# Fitting a nanobody to a helix-and-strand site

The site on the UPF0236 family transposase-like protein from Ligilactobacillus salitolerans posed a problem of mixed chemistry. Hydrophobic side chains lay among polar and charged ones, across both helices and strands, so a binder had to cover greasy patches without leaving buried polar groups unpaired.

Target sequence: MNNIVAELVKILKSESSLLKKGQQINAFFVSLARQAISLALTQLDDELAQEKSQNQIHQKKQRTILTAFGEISYVRRYYRT

Starting nanobody: QVQLVESGGGSVQAGGSLRLSCAASGSTDSIKAMAWFRQAPGKGREGVAVIGILTGYADAVKGRFTISQDNAKNTLYLQMNSLKPEDTAMYYCAAALRYSDPVLLLRPGKYDYWGQGTQVTVSS

Predicted starting complex, target first:
Amino acid sequence: MNNIVAELVKILKSESSLLKKGQQINAFFVSLARQAISLALTQLDDELAQEKSQNQIHQKKQRTILTAFGEISYVRRYYRT
Amino acid sequence: QVQLVESGGGSVQAGGSLRLSCAASGSTDSIKAMAWFRQAPGKGREGVAVIGILTGYADAVKGRFTISQDNAKNTLYLQMNSLKPEDTAMYYCAAALRYSDPVLLLRPGKYDYWGQGTQVTVSS
């Protein structure tokens, strides 16, 4: 919370126009959403791997997907079967 | 322009702890992400921990290392616990001017400014 509010205060204190401040705030929250989804997808993959009781050969690789928030990159396991 | 200065490196026995600091100065309001990287002899520079809006960690350090920052002092920290000999490396502070996903922020190419590094040596 404090990092979020501190960043918003920094934007609001800038010399920018009100329109430009709004664009910067929007970009900040879009970036936050993308980072949160990236971390959540990575954690979801980790949790699914723990739920499997069998040892399967896997390789962790970066994956990029397109969402309503733009492109999001995360890490996922790919299994050989 | 941004200047980054690392400190807190040193020698420690395996299982020990160290806390690294990175003091940022200059146009620090433009910084969107900061990170710690490390480089062992004969290896490439690898991402260790990143802090953008949210934090990310390399698999090798998860649960042992904690990245944090103090905005009032423009200082980035890396708390390193349960150190292993394979953690021996030169540790670098880096700063980026653009937002990116935490996975991509573990890559050195995303960073605009770098410190000179501080040596961490972990003996068995």

Nothing was measured at the bench: the structures were modelled, and each effect was judged from a computed rating of the interface. Numbering ran sequentially along each chain, without an antibody scheme.

Initially, the nanobody's CDR2 residues I53 and L54 lay against the target helix around Q35, while CDR3 reached from that helix to the strand around S73. Each mutant carried substitutions in the nanobody and was compared with the template, the best design up to that point.

## 1. D29V + Y99S

The predicted effect was strongly negative. In CDR1, D29 had rested against target K10, while Y99 in CDR3 had covered target F28 and S31. Losing the ring may have uncovered that patch, but the mutant could not be placed reliably.

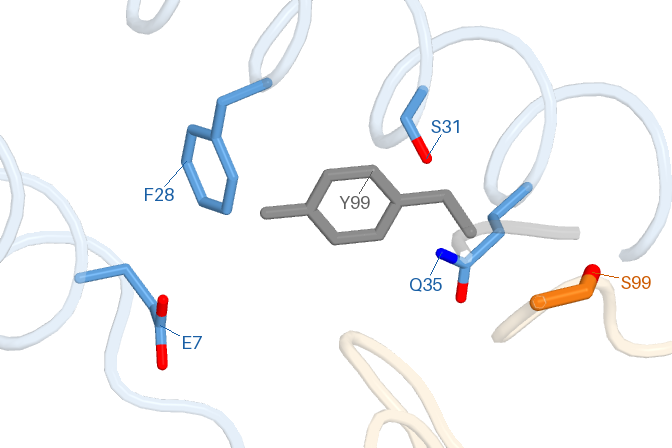
Y99S near target F28 and S31, with the old side chain gray, the new one orange and target residues blue. In every panel, a dashed line is a polar contact in that particular model; only those that persist from model to model count as bonds in the text.

## 2. Y99I + D101L

This pair had a strongly negative predicted effect. It removed the ring at 99 and the CDR3 aspartate that touched target S38 and hydrogen-bonded to the S73 backbone. With no trustworthy complex, the aliphatic replacements' contacts remained unknown.

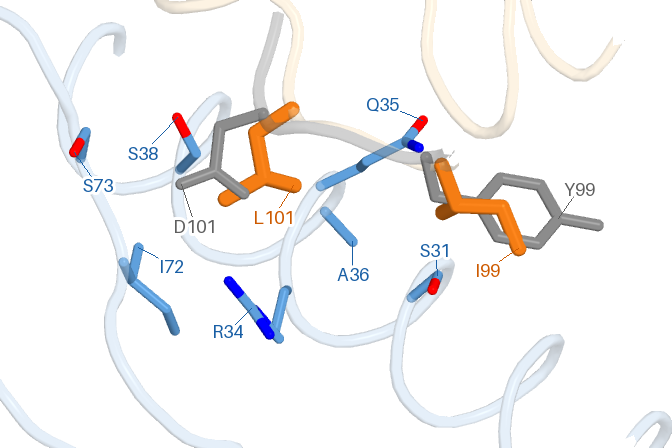
Y99I and D101L, laid onto the template's pose, near target S31, S38 and S73.

## 3. G52S + L104V

The predicted effect was strongly positive. In CDR2, G52 had only grazed target Q35, whereas serine hydrogen-bonded to it. In CDR3, L104 had leaned on target S73, and the shorter valine just brushed Q62 and S73. The new bond was a plausible cause, though the substitutions were not separated. This mutant became the template.

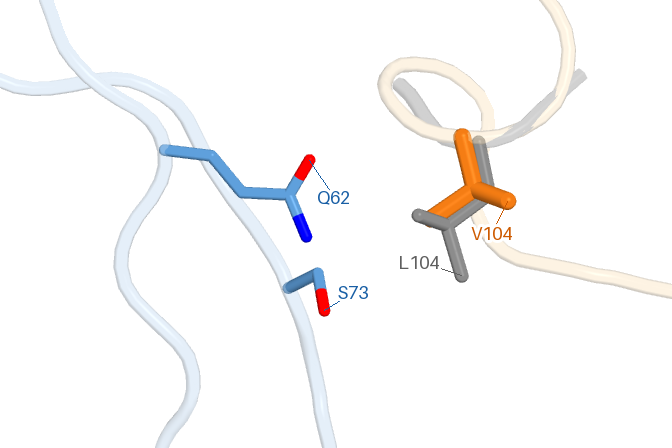
L104V beside target Q62 and S73.

## 4. S52P + G56L

For this CDR2 pair, the predicted effect was strongly negative. Proline removed the hydroxyl that bonded to target Q35, and leucine added bulk where glycine had skimmed target L39. Either could have distorted the loop, but no dependable binding arrangement emerged.

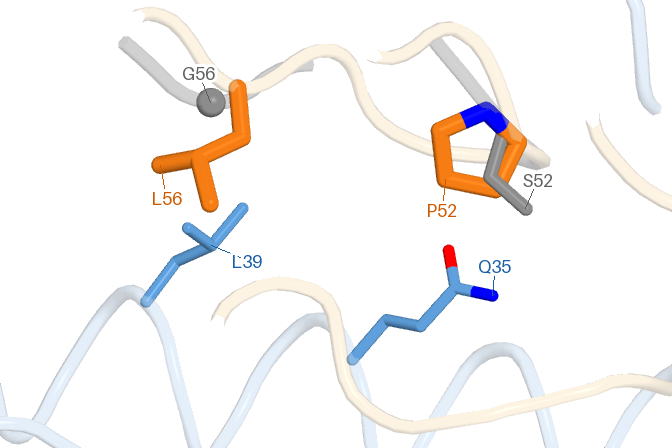
S52P and G56L near target Q35 and L39.

## 5. S52D + D59T

The prediction showed a large negative effect. D52 still hydrogen-bonded to target Q35 and pressed closer against it. At 59 in CDR2, a salt bridge to target K60 became a hydrogen bond from threonine. The cost may have come from losing that charge pair or from confining a carboxylate at 52.

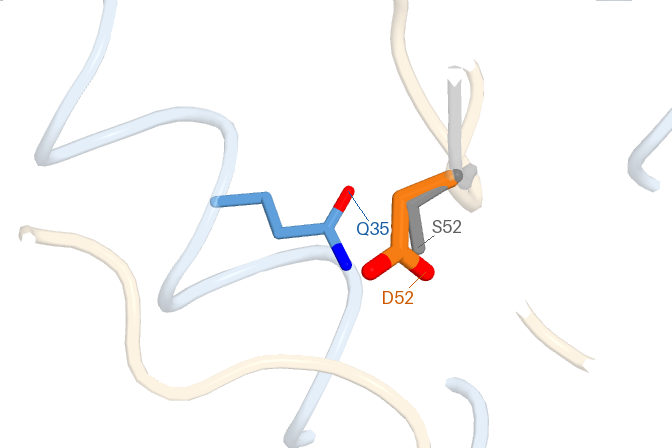
S52D beside target Q35.

## 6. D59N + Y99W

The predicted effect was negative. Uncharged N59 gave up the salt bridge and hardly reached target K60, while W99 covered target F28 and S31 as tyrosine had. The charge pair was the clearer loss, although the larger ring may also have contributed.

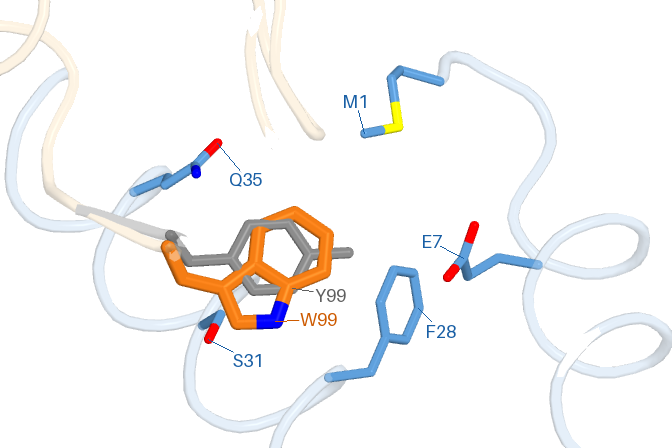
Y99W near target F28, S31 and Q35.

## 7. D29L + S52G

Together these gave a strongly negative predicted effect. L29 met target K10 more fully than the template's aspartate did. However, glycine lost the hydrogen bond to target Q35, and the bond from the nanobody's S100 backbone to Q35 vanished too.

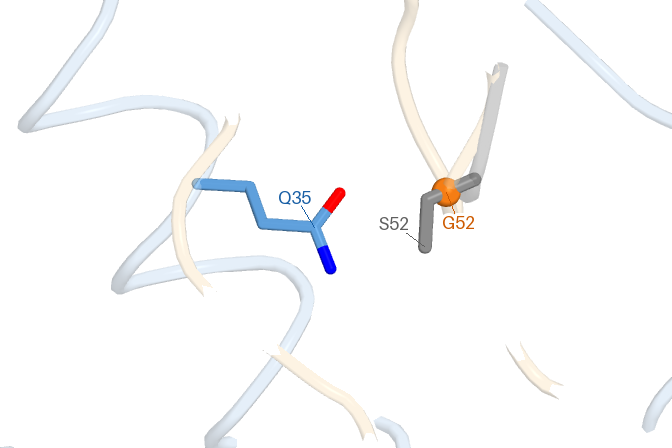
S52G beside target Q35.

## 8. S52G + K110R

The predicted effect was negative. Neither lysine nor arginine at 110 in CDR3 kept steady contact with the target, while the bonds from 52 and 100 to target Q35 disappeared again. The repetition suggested that S52 both bound Q35 and helped position CDR3.

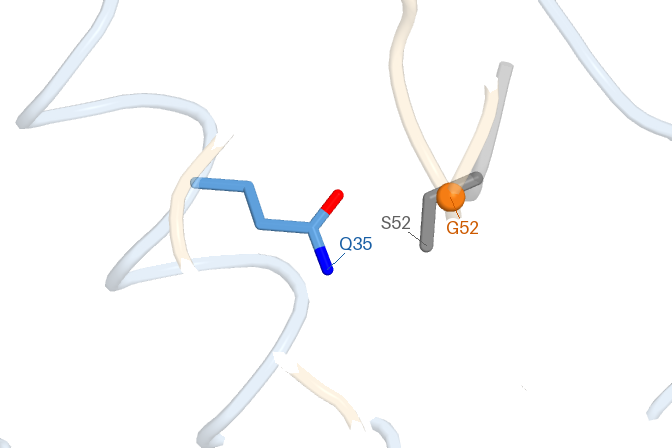
The S52G substitution with target Q35.

## 9. D29I + R107S

Here the predicted effect was neutral. Isoleucine, like aspartate, only brushed target K10. In CDR3, R107 had lain against target Q62 and hydrogen-bonded to it, whereas serine made no lasting contact. Both positions appeared peripheral, and the template stayed unchanged.

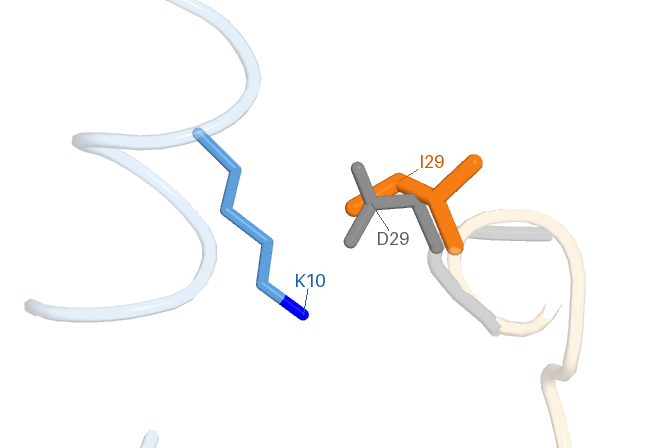
D29I near target K10.

## 10. S100D + V104T

This CDR3 pair had a positive predicted effect. D100 kept serine's backbone bond to target Q35 and added a salt bridge to target R34. Threonine, similar to valine in shape but bearing a hydroxyl, turned a glancing contact into a hydrogen bond with target S73. Either new polar pairing could explain the gain, and both substitutions entered the template.

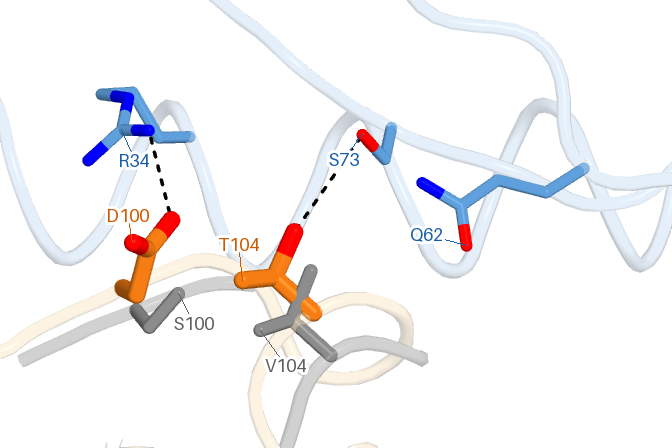
S100D and V104T with target R34, Q62 and S73.

## 11. D100Q + D101F

The predicted effect was negative. Q100 lost the R34 salt bridge and the backbone bond to target Q35. F101 touched target R34 as well as aspartate's neighbours S38, I72 and S73, but lacked its bond to the S73 backbone. Nanobody V103 lost contact with target Q62 and S73, and T104 lost its hydrogen bond, suggesting that the loop had shifted.

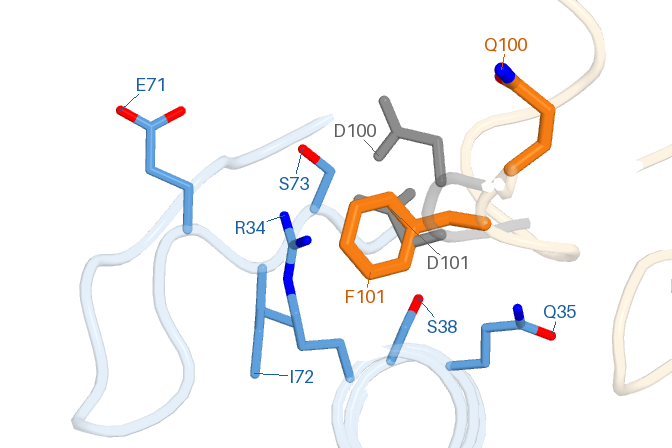
D100Q and D101F near target R34, Q35, S38 and S73.

## 12. D101G + R107I

A strongly negative effect was predicted. Glycine removed the side chain nestled among target S38, I72 and S73, whereas R107 had by now only skimmed target Q62. Position 101 was therefore the likelier cause, but the modelled complex was too uncertain to tell.

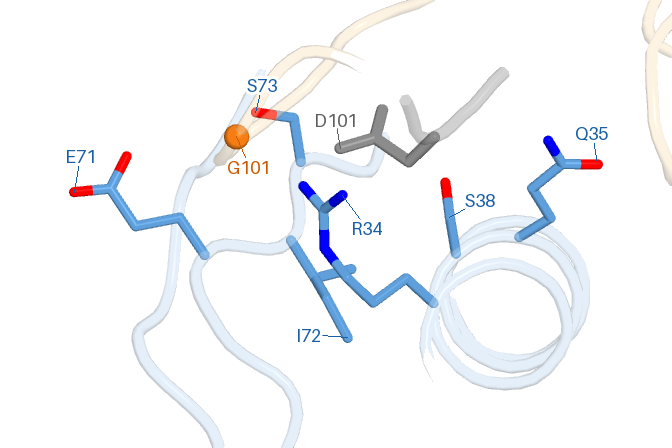
D101G, laid onto the template's pose, near target S38, I72 and S73.

## 13. T55I + D101Y

The predicted effect was strongly negative. In CDR2, I55 grazed target L39 as threonine had. Y101 hydrogen-bonded to target R34 and the E71 backbone instead of the S73 backbone. Meanwhile the D100 salt bridge, the T104 hydrogen bond and V103's contact with target Q62 were lost. The ring seemed to gain contacts at its neighbours' expense.

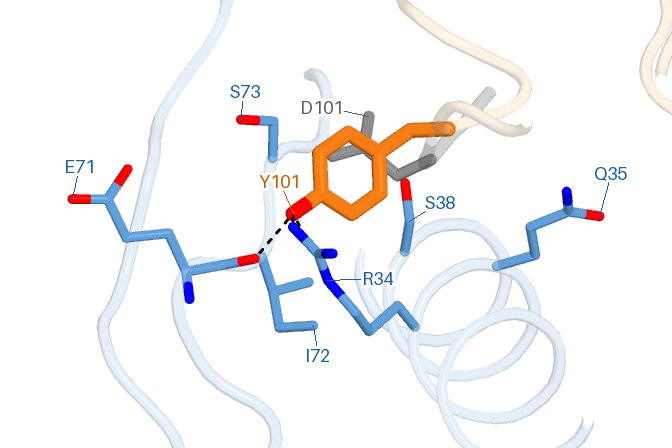
D101Y among target R34, S38, E71 and S73.

## 14. T55V + R107M

These substitutions were neutral in predicted effect, and neither was kept. V55 and M107 retained their predecessors' faint contacts with target L39 and Q62, respectively. T104 lost its bond to target S73 without evident cost, hinting that this bond was dispensable.

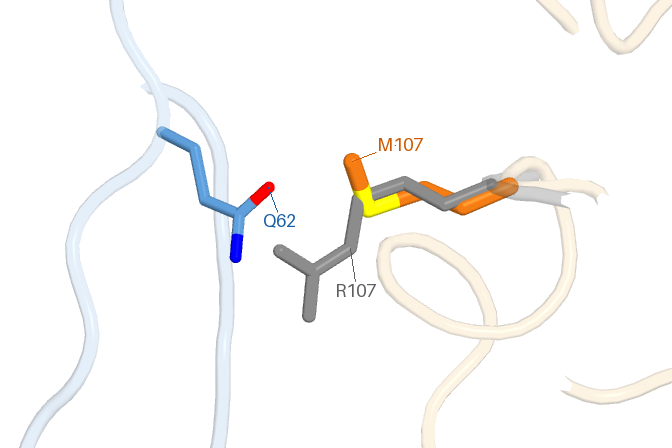
R107M near target Q62.

## 15. Y99W + V103L

The predicted effect was large and negative. W99 still covered target F28 and S31, and L103 met Q62, S73, Y74 and V75 as valine had. Only D101's contact with target S38 disappeared. Larger side chains may have disturbed the fit of CDR3, but the contacts did not explain so large a drop.

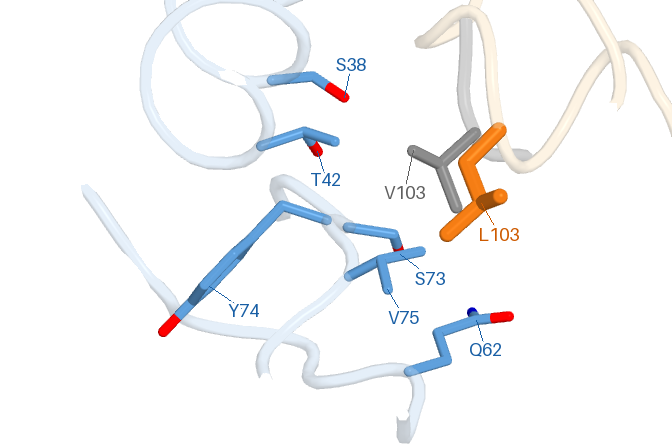
V103L against target Q62, S73, Y74 and V75.

## 16. D100H + D101H

Replacing both aspartates had a negative predicted effect. H100 kept the backbone bond to target Q35 but lost the R34 salt bridge. H101 bonded to the target backbone at E71 as well as S73, trading contact with S38 for R34, while T104 lost its hydrogen bond. The extra backbone bond apparently could not offset these losses.

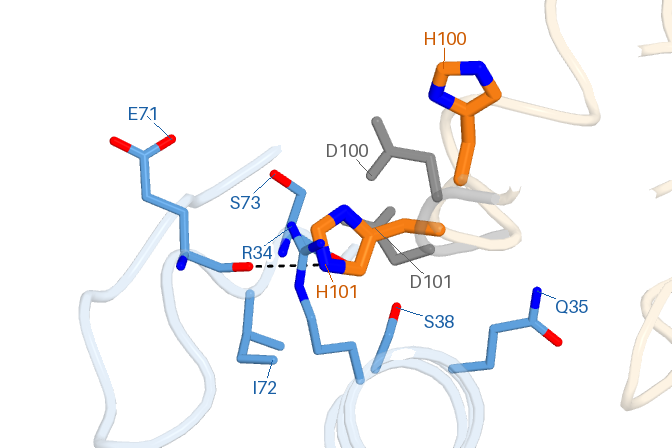
D100H and D101H near target R34, Q35, E71 and S73.

## What the predictions favored

The best design was mutant 10, carrying G52S + S100D + L104T. Its interface was modelled with confidence, and the predicted effect relative to the start was strongly positive.

Final nanobody: QVQLVESGGGSVQAGGSLRLSCAASGSTDSIKAMAWFRQAPGKGREGVAVISILTGYADAVKGRFTISQDNAKNTLYLQMNSLKPEDTAMYYCAAALRYDDPVTLLRPGKYDYWGQGTQVTVSS

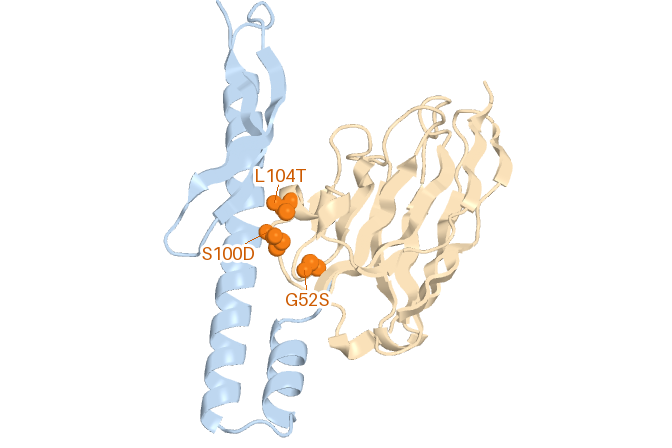
The final complex, with the target pale blue, the nanobody pale orange and side chains differing from the start as orange spheres.

The predictions favored surrounding target Q35 with hydrogen bonds, from a small hydroxyl side chain at nanobody position 52 and from the backbone at 53, 54 and 100. Hydrophobic I53, L54 and P102, never varied, covered the helix around Q35, and Y99 covered target F28 and S31. Acidic side chains at 59 and 100 suited target K60 and R34. Along the target strand, the preferred set was a compact aspartate at 101, valine at 103 and threonine at 104. Positions 29, 55 and 107 tolerated some change.

Because substitutions came in pairs, each preference remained an inference. The predictions argued against replacing S52 or Y99, neutralizing either salt bridge, enlarging V103, or putting glycine or a bulky side chain at 101, even one that made more contacts.